Student: What is the target, and how does the starting nanobody sit on it?

The target, protein ApaG: MDVSQPRIQIQVHTKYVEEQSNPELARYIFAYIITIKNHSSESVQLLSRRWLITDANGKQISVEGDGVVGQQPFIDAGDEYTYSSGTALDTPVGVMQGQYIMHDAQGKEFVVEIEPFRLAVPNILN

The starting nanobody: QVQLVETGGGLVQPGGSLRLSCTASGFTGGFGEYTWYRQAPGKQRELVAVIIIVFMPPNYTDSVRGRFTISRDNTKNMVYLQMNSLKPEDTAVYYCNVQQSYSWGQGTQVTVSS

Folding the sequences together gives this model.
Amino acid sequence: MDVSQPRIQIQVHTKYVEEQSNPELARYIFAYIITIKNHSSESVQLLSRRWLITDANGKQISVEGDGVVGQQPFIDAGDEYTYSSGTALDTPVGVMQGQYIMHDAQGKEFVVEIEPFRLAVPNILN
Amino acid sequence: QVQLVETGGGLVQPGGSLRLSCTASGFTGGFGEYTWYRQAPGKQRELVAVIIIVFMPPNYTDSVRGRFTISRDNTKNMVYLQMNSLKPEDTAVYYCNVQQSYSWGQGTQVTVSS
Repeated sequence: MDVSQPRIQIQVHTKYVEEQSNPELARYIFAYIITIKNHSSESVQLLSRRWLITDANGKQISVEGDGVVGQQPFIDAGDEYTYSSGTALDTPVGVMQGQYIMHDAQGKEFVVEIEPFRLAVPNILN
Repeated sequence: QVQLVETGGGLVQPGGSLRLSCTASGFTGGFGEYTWYRQAPGKQRELVAVIIIVFMPPNYTDSVRGRFTISRDNTKNMVYLQMNSLKPEDTAVYYCNVQQSYSWGQGTQVTVSS
């Protein structure tokens, strides 16, 4: 029975970065902006993340590492943490998904799933 | 897993310069975050420089600021560390990394000695 796991909400916004992209070289750069909301009554800490990035050809790249952008933030009860980073794709459409590994207030490890989100050049489906 | 290859290390006198290069397997356009780390004998690996492709200014550890420059070639999947005014305390194995991940190459040795 694991009813003590903190409620964490992940919100993701993405942006195609046209000025750093070059479609003729199969270079499609995207920014992602992630807000991690702590809806629990106690502080949590982000320790690490796991990413799976899949392009439209089915090519997959896995990335695991400590923190996010060099930080392992504590997120106080009812508070949120926002960070930005980027990735490249070889195709104008792809998907990211993954996990955050976190500690609750007692130092117990728990996993927060990051639901798949789309990276796409605007108007690609025209 | 991402494969990383560092090159450009060598033996150099104090005050000299070296340019390190890094390639990483993955997407042709590369990654959104690149870092250089170094590890001197008997010490922990430390961050040297970071560039996040969607942000303009790179960031550096204080001991190298003004002497080292991290850059990326937008036409190739290459990341560089230009090291100027080298000092004996810069002697270390230098590693590049993408997304501050657990994936590491073998690194490239930089030795600064008179």

Tutor: It lies across ApaG's strands. In CDR1, F27 rests on a patch including the target's I53, I61 and A88, while E33 hydrogen-bonds to the target's S85. CDR2 meets ApaG's I29, A31 and S84, and CDR3 runs along its R49 and V63 through D66. Numbering is sequential along each chain. All structures and binding effects here are predictions; no binder has been made or tested.

Student: The first candidate carries F31V, E33D and Y102W. The original residues touch ApaG's I61, S85 and E64 through D66, respectively. Where does it stand against the parent, our best design so far?

Tutor: Far behind in predicted binding. The pose shifts, V31 has no steady contact, and W102 loses the target's D66. Smaller CDR1 side chains and the missing tyrosine hydroxyl could each contribute.

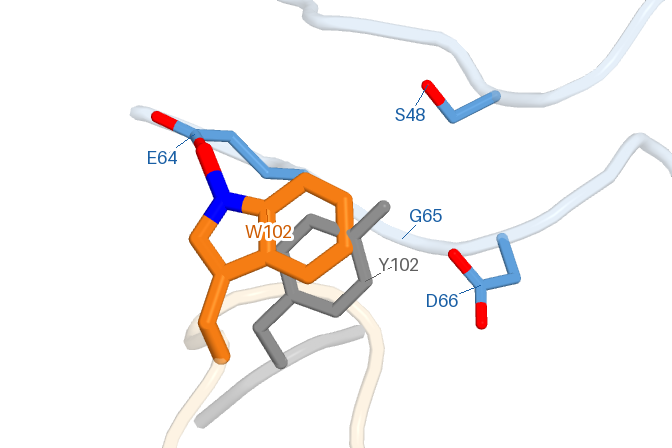
Y102W beside the target's E64, G65 and D66, with the old side chain gray, the new one orange and target residues blue. In every panel, a dashed line is a polar contact in that particular model; the discussion ignores those that don't recur across predictions.

Student: Do G26L, F27W and Q99S disrupt association? G26 bonds to ApaG's K59, F27 covers the I61 patch, and Q99 meets ApaG's R49 and V63.

Tutor: Yes, severely, in the prediction. No reliable pose emerges, so the cause cannot be assigned.

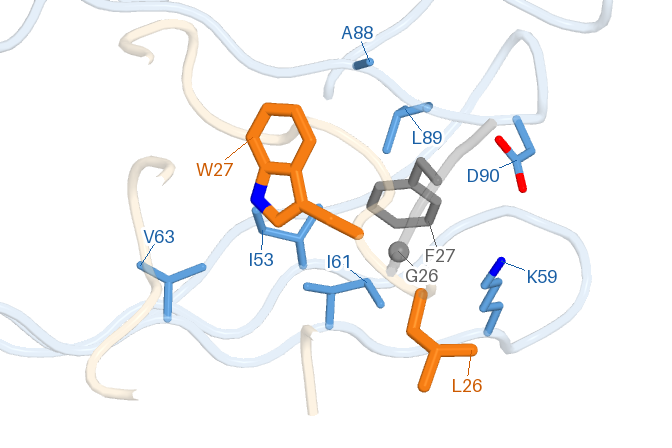
F27W and G26L laid onto the parent's pose, near the target's I53, K59, I61 and A88.

Student: F55 packs against the target's S84. If F55L were the only difference, would binding stay the same?

Tutor: No, it is predicted to increase, and this becomes the parent. L55 still touches S84, while the binder's T28 loses a hydrogen bond to ApaG's D90. Leucine may fit better beside a small serine, but the contacts don't explain the gain.

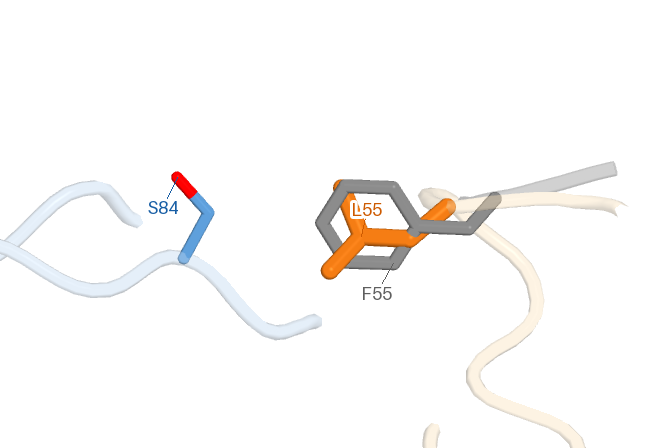
F55L beside the target's S84.

Student: Q99 rests on ApaG's V63 and makes a backbone hydrogen bond to its R49. What does Q99N do to complex formation?

Tutor: It is predicted to be strongly disfavoured, with no dependable pose. The amide survives but is one carbon shorter, which this parent apparently tolerates poorly.

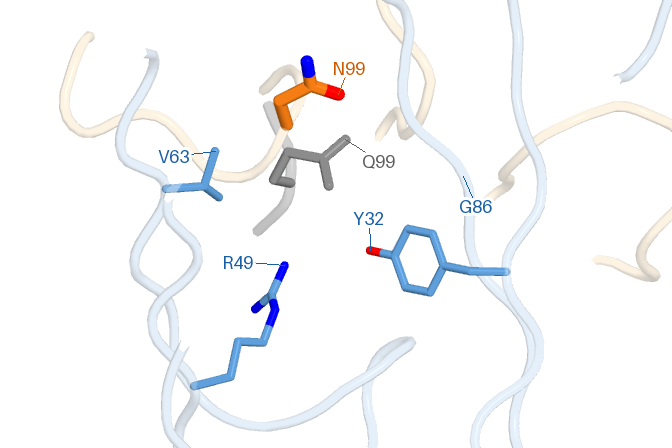
Q99N near the target's R49 and V63.

Student: Which way does binding move with E33D and S101I? E33 bonds to the target's S85, and S101 grazes its V63 through G65.

Tutor: Sharply downward in the prediction, leaving the placement uncertain. Both candidates with D33 fare badly, so reach may matter, but neither isolates it.

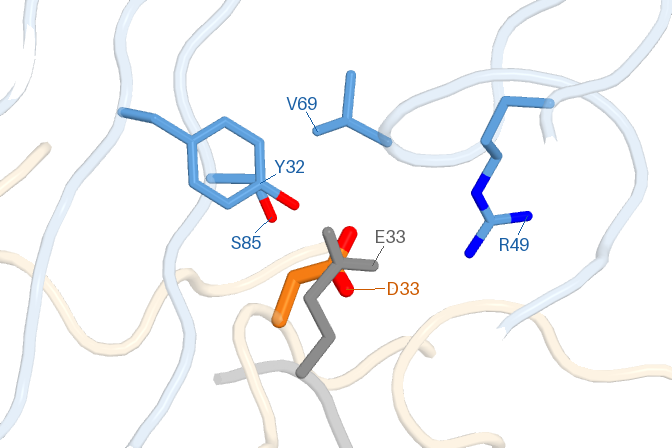
E33D near the target's R49, V69 and S85.

Student: The binder's I53 packs against ApaG's Q20 and I29, while S101 hardly makes contact. Where do I53N and S101N leave us?

Tutor: Far behind the parent, as modelled, without a trustworthy pose. An amide may be a poor partner for the nonpolar I29, though S101N could also be responsible.

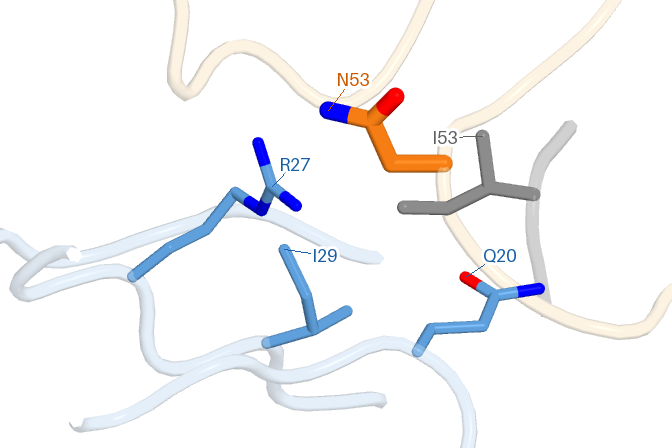
I53N near the target's Q20, R27 and I29.

Student: Y102 lies along the target's E64 through D66, hydrogen-bonding to both acids. Does Y102R disrupt association?

Tutor: Yes, a large loss is predicted. R102 forms salt bridges with both acids, but the ring's packing disappears. Exposed charges give up water to pair, so the bridges may not repay that loss here.

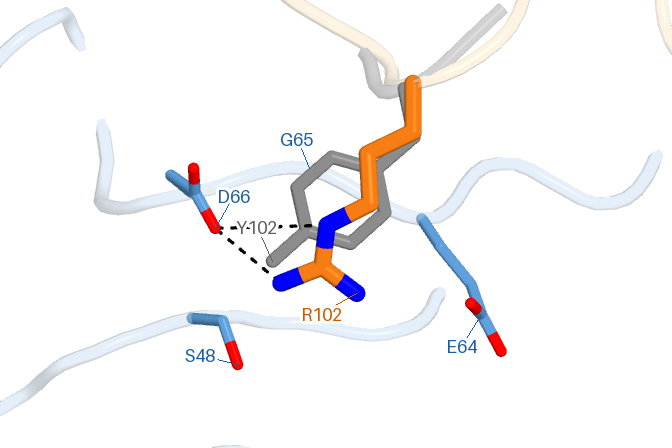
Y102R beside the target's E64, G65 and D66.

Student: In this parent, G32 just brushes ApaG's G86 and T87. Would binding be unchanged with G32S alone?

Tutor: No, it is expected to fall steeply, and no convincing pose appears. Glycine may allow a close approach or backbone shape that serine cannot.

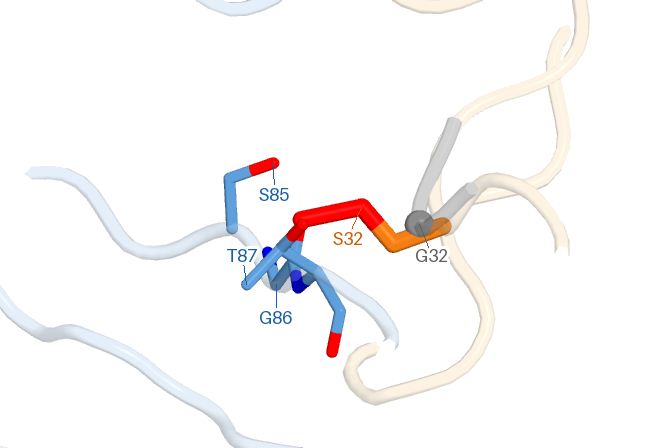
G32S near the target's S85, G86 and T87.

Student: How do G26Y, I52V and S101T affect complex formation? G26 bonds to ApaG's K59, I52 touches its V69, and S101 skims its E64 strand.

Tutor: It is predicted to be heavily disfavoured. V52 keeps V69, but Y26 finds no stable partner, the pose shifts, and the binder's F27 and T28 lose contacts. Disturbing CDR1 is one plausible cause.

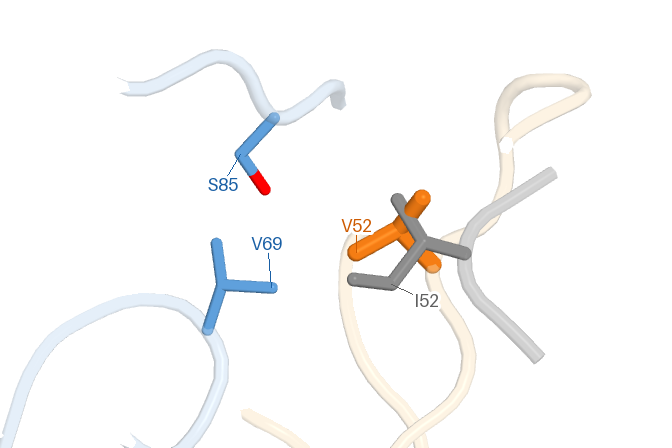
I52V near the target's V69 and S85.

Student: G30 grazes ApaG's A88, F31 touches its I61, and V54 packs against its A31, S85 and G86. Which direction with G30I, F31H and V54M?

Tutor: Far downward, by prediction, with no credible pose. Added bulk at binder positions 30 and 54, or a more polar ring at 31, could be the trouble.

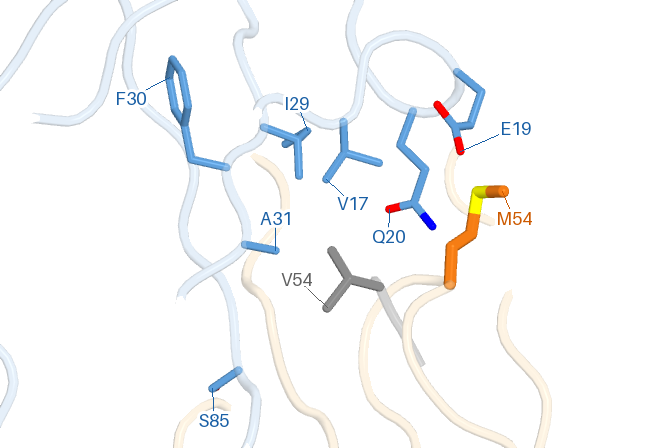
V54M near the target's I29, A31 and S85.

Student: Where does a candidate with Q99N, Q100G and Y102R stand? The glutamines meet ApaG's R49, V63, V69 and G70, and Y102 lines its E64 through D66.

Tutor: Ahead in predicted binding, so all three carry forward. N99 keeps R49 and V63, G100 bonds backbone to backbone with D66, and R102 forms salt bridges with E64 and D66. The pose shifts: the binder's G30 now bonds to ApaG's T87 and A88, while G26 and F27 lose contacts.

Q99N and Y102R each fare badly alone, so context matters. Glycine may let CDR3 settle into an arrangement that suits them, although Q100G is never tried alone.

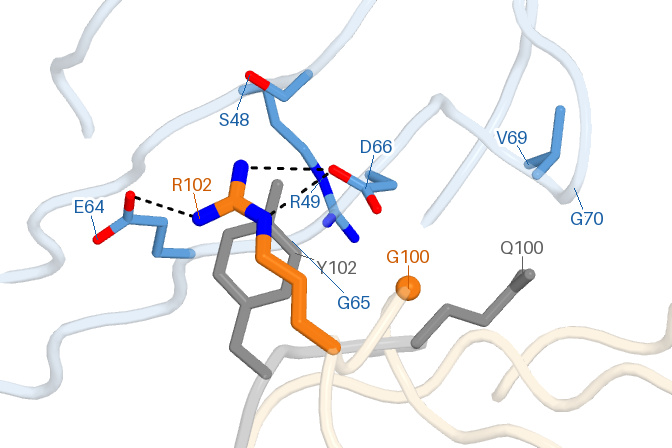
Y102R and Q100G near the target's R49, E64, D66 and V69.

Student: G100 now holds the backbone of ApaG's D66. Does G100T disrupt association?

Tutor: Yes, greatly, in the model. T100 bonds to the target's R49 and D66, but the binder's F31 loses ApaG's Y32, W51 and V63. A branched side chain here may unseat packing elsewhere.

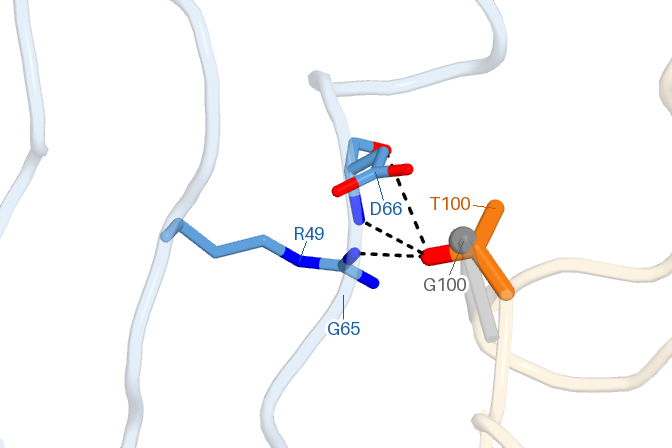
G100T beside the target's R49, G65 and D66.

Student: V50 rests on ApaG's V69, and G100 pairs with its D66. With only V50Y and G100K changed, would binding hold steady?

Tutor: No, a large decrease is predicted, and the pose is unresolved. Both add bulk, and lysine could bring a positive charge near the target's R49.

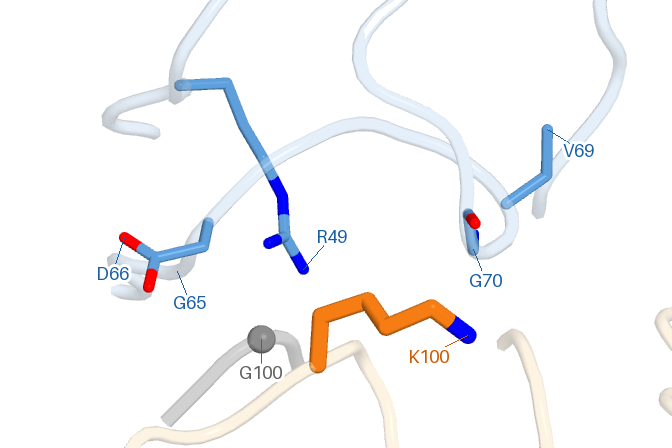
G100K near the target's R49, D66 and V69.

Student: M56 touches ApaG's S84, and N99 meets its R49 and V63. What do M56H and N99H do to complex formation?

Tutor: It is predicted to be strongly disfavoured. H99 keeps those contacts, but H56 has no lasting partner, and the binder's G30 and L47 lose ApaG's T87 and Q71, respectively. Either substitution could be responsible.

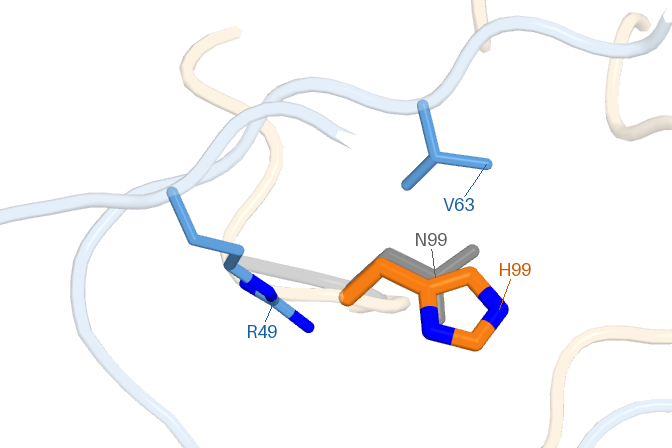
N99H beside the target's R49 and V63.

Student: F31 sits among ApaG's Y32, R49, W51 and V63, while T35 scarcely reaches its G70. Which way with F31Y and T35Q?

Tutor: Predicted binding stays about flat, so the parent remains. Y31 packs against the target's I53, V63 and T87, and Q35 against its G70. Keeping an aromatic ring may preserve enough nonpolar contact.

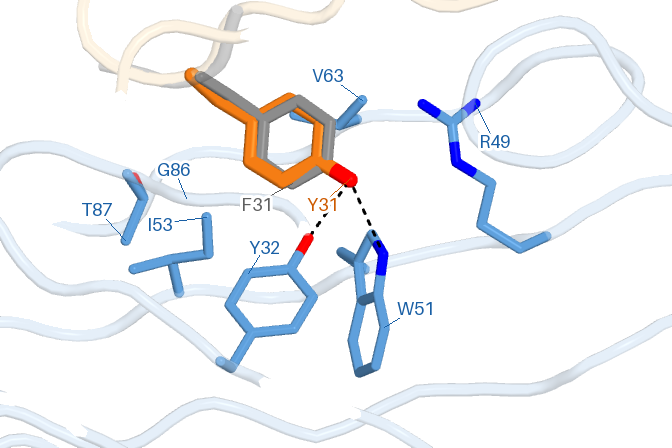
F31Y among the target's Y32, W51, I53, V63 and T87.

Student: Where does N99Y stand, given N99's contacts with the target's R49 and V63?

Tutor: Far behind, as computed. Y99 keeps both and bonds to ApaG's G86, but the pose shifts. The binder's G26 and F27 regain earlier contacts, while G30 loses its hydrogen bonds and F31 leaves ApaG's Y32. The large ring probably displaces CDR1.

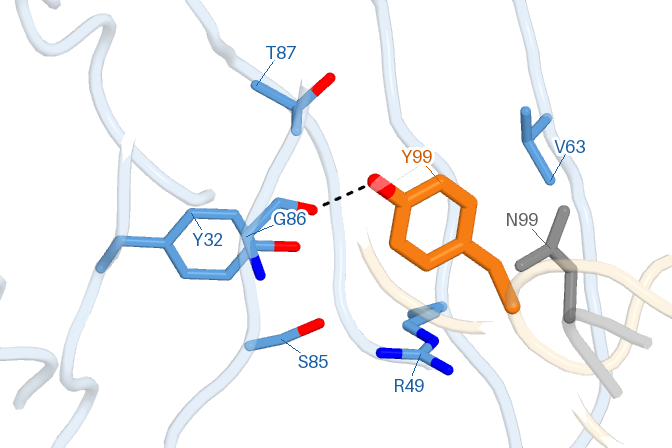
N99Y near the target's R49, V63 and G86.

Student: Do E33I, N99R and R102A disrupt association? E33 now forms a salt bridge with ApaG's R49, N99 also contacts R49, and R102 pairs with ApaG's E64 and D66.

Tutor: Yes, a severe loss is predicted, with no reliable placement. Removing both charged anchors while putting arginine beside R49 plausibly spoils the charge matching.

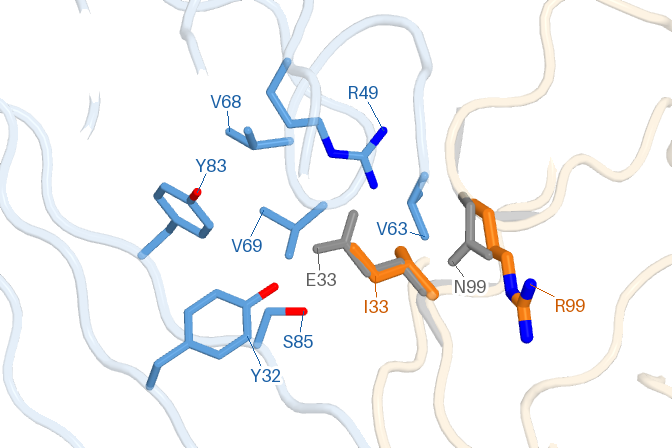
E33I and N99R laid onto the parent's pose, near the target's R49, V63 and V69.

Student: G30 bonds through its backbone to ApaG's T87 and A88, and P57 has no steady contact. With just G30S and P57T, would binding stay the same?

Tutor: No, it is predicted to increase, and both are kept. S30 retains those bonds, and T57 still has no steady partner. The binder's V54 gains ApaG's I29, G86 and T87, while E33 lets go of S85. Replacing proline may let CDR2 settle, but neither substitution is isolated.

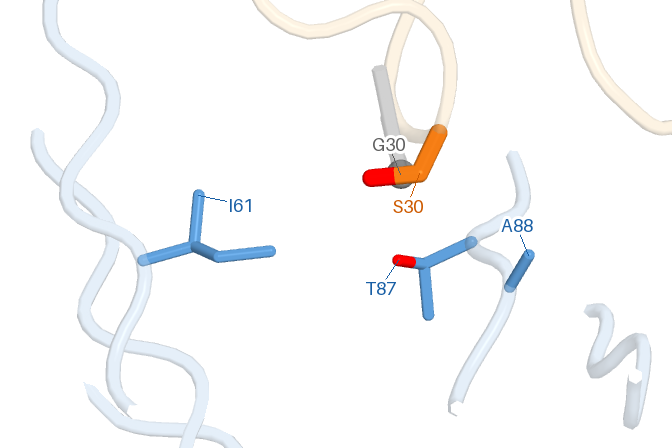
G30S near the target's I61, T87 and A88.

Student: Which design is best overall?

Tutor: That last candidate, carrying G30S, F55L, P57T, Q99N, Q100G and Y102R. It is predicted to bind far better than the start, with a confidently modelled interface.

Its sequence: QVQLVETGGGLVQPGGSLRLSCTASGFTGSFGEYTWYRQAPGKQRELVAVIIIVLMTPNYTDSVRGRFTISRDNTKNMVYLQMNSLKPEDTAVYYCNVNGSRSWGQGTQVTVSS

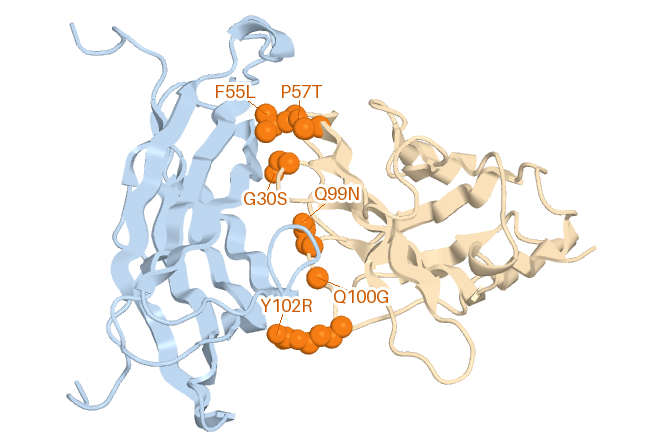
The final complex, with the target pale blue, the binder pale orange and side chains that differ from the start as orange spheres.

Student: So what does ApaG want from a binder?

Tutor: The predictions favour small residues at binder positions 30 and 32, whose backbones bond to ApaG's G86 through A88, and an aromatic ring at 31 against its W51, I53 and V63. E33 supplies a negative charge for the target's R49. Aliphatic V54 and L55 cover ApaG's I29, A31 and G86, while Y37, L47 and V50 meet its V69 through Q71 loop. In CDR3, N99, G100 and R102 are favoured as a set, holding the target's R49, V63, E64 and D66.

The predictions argue against replacing the binder's G32 or G100, putting a large ring at 99, or introducing N99 or R102 without its partners. Above all, avoid judging a substitution by its own new contacts, since they can come at the expense of another loop's fit.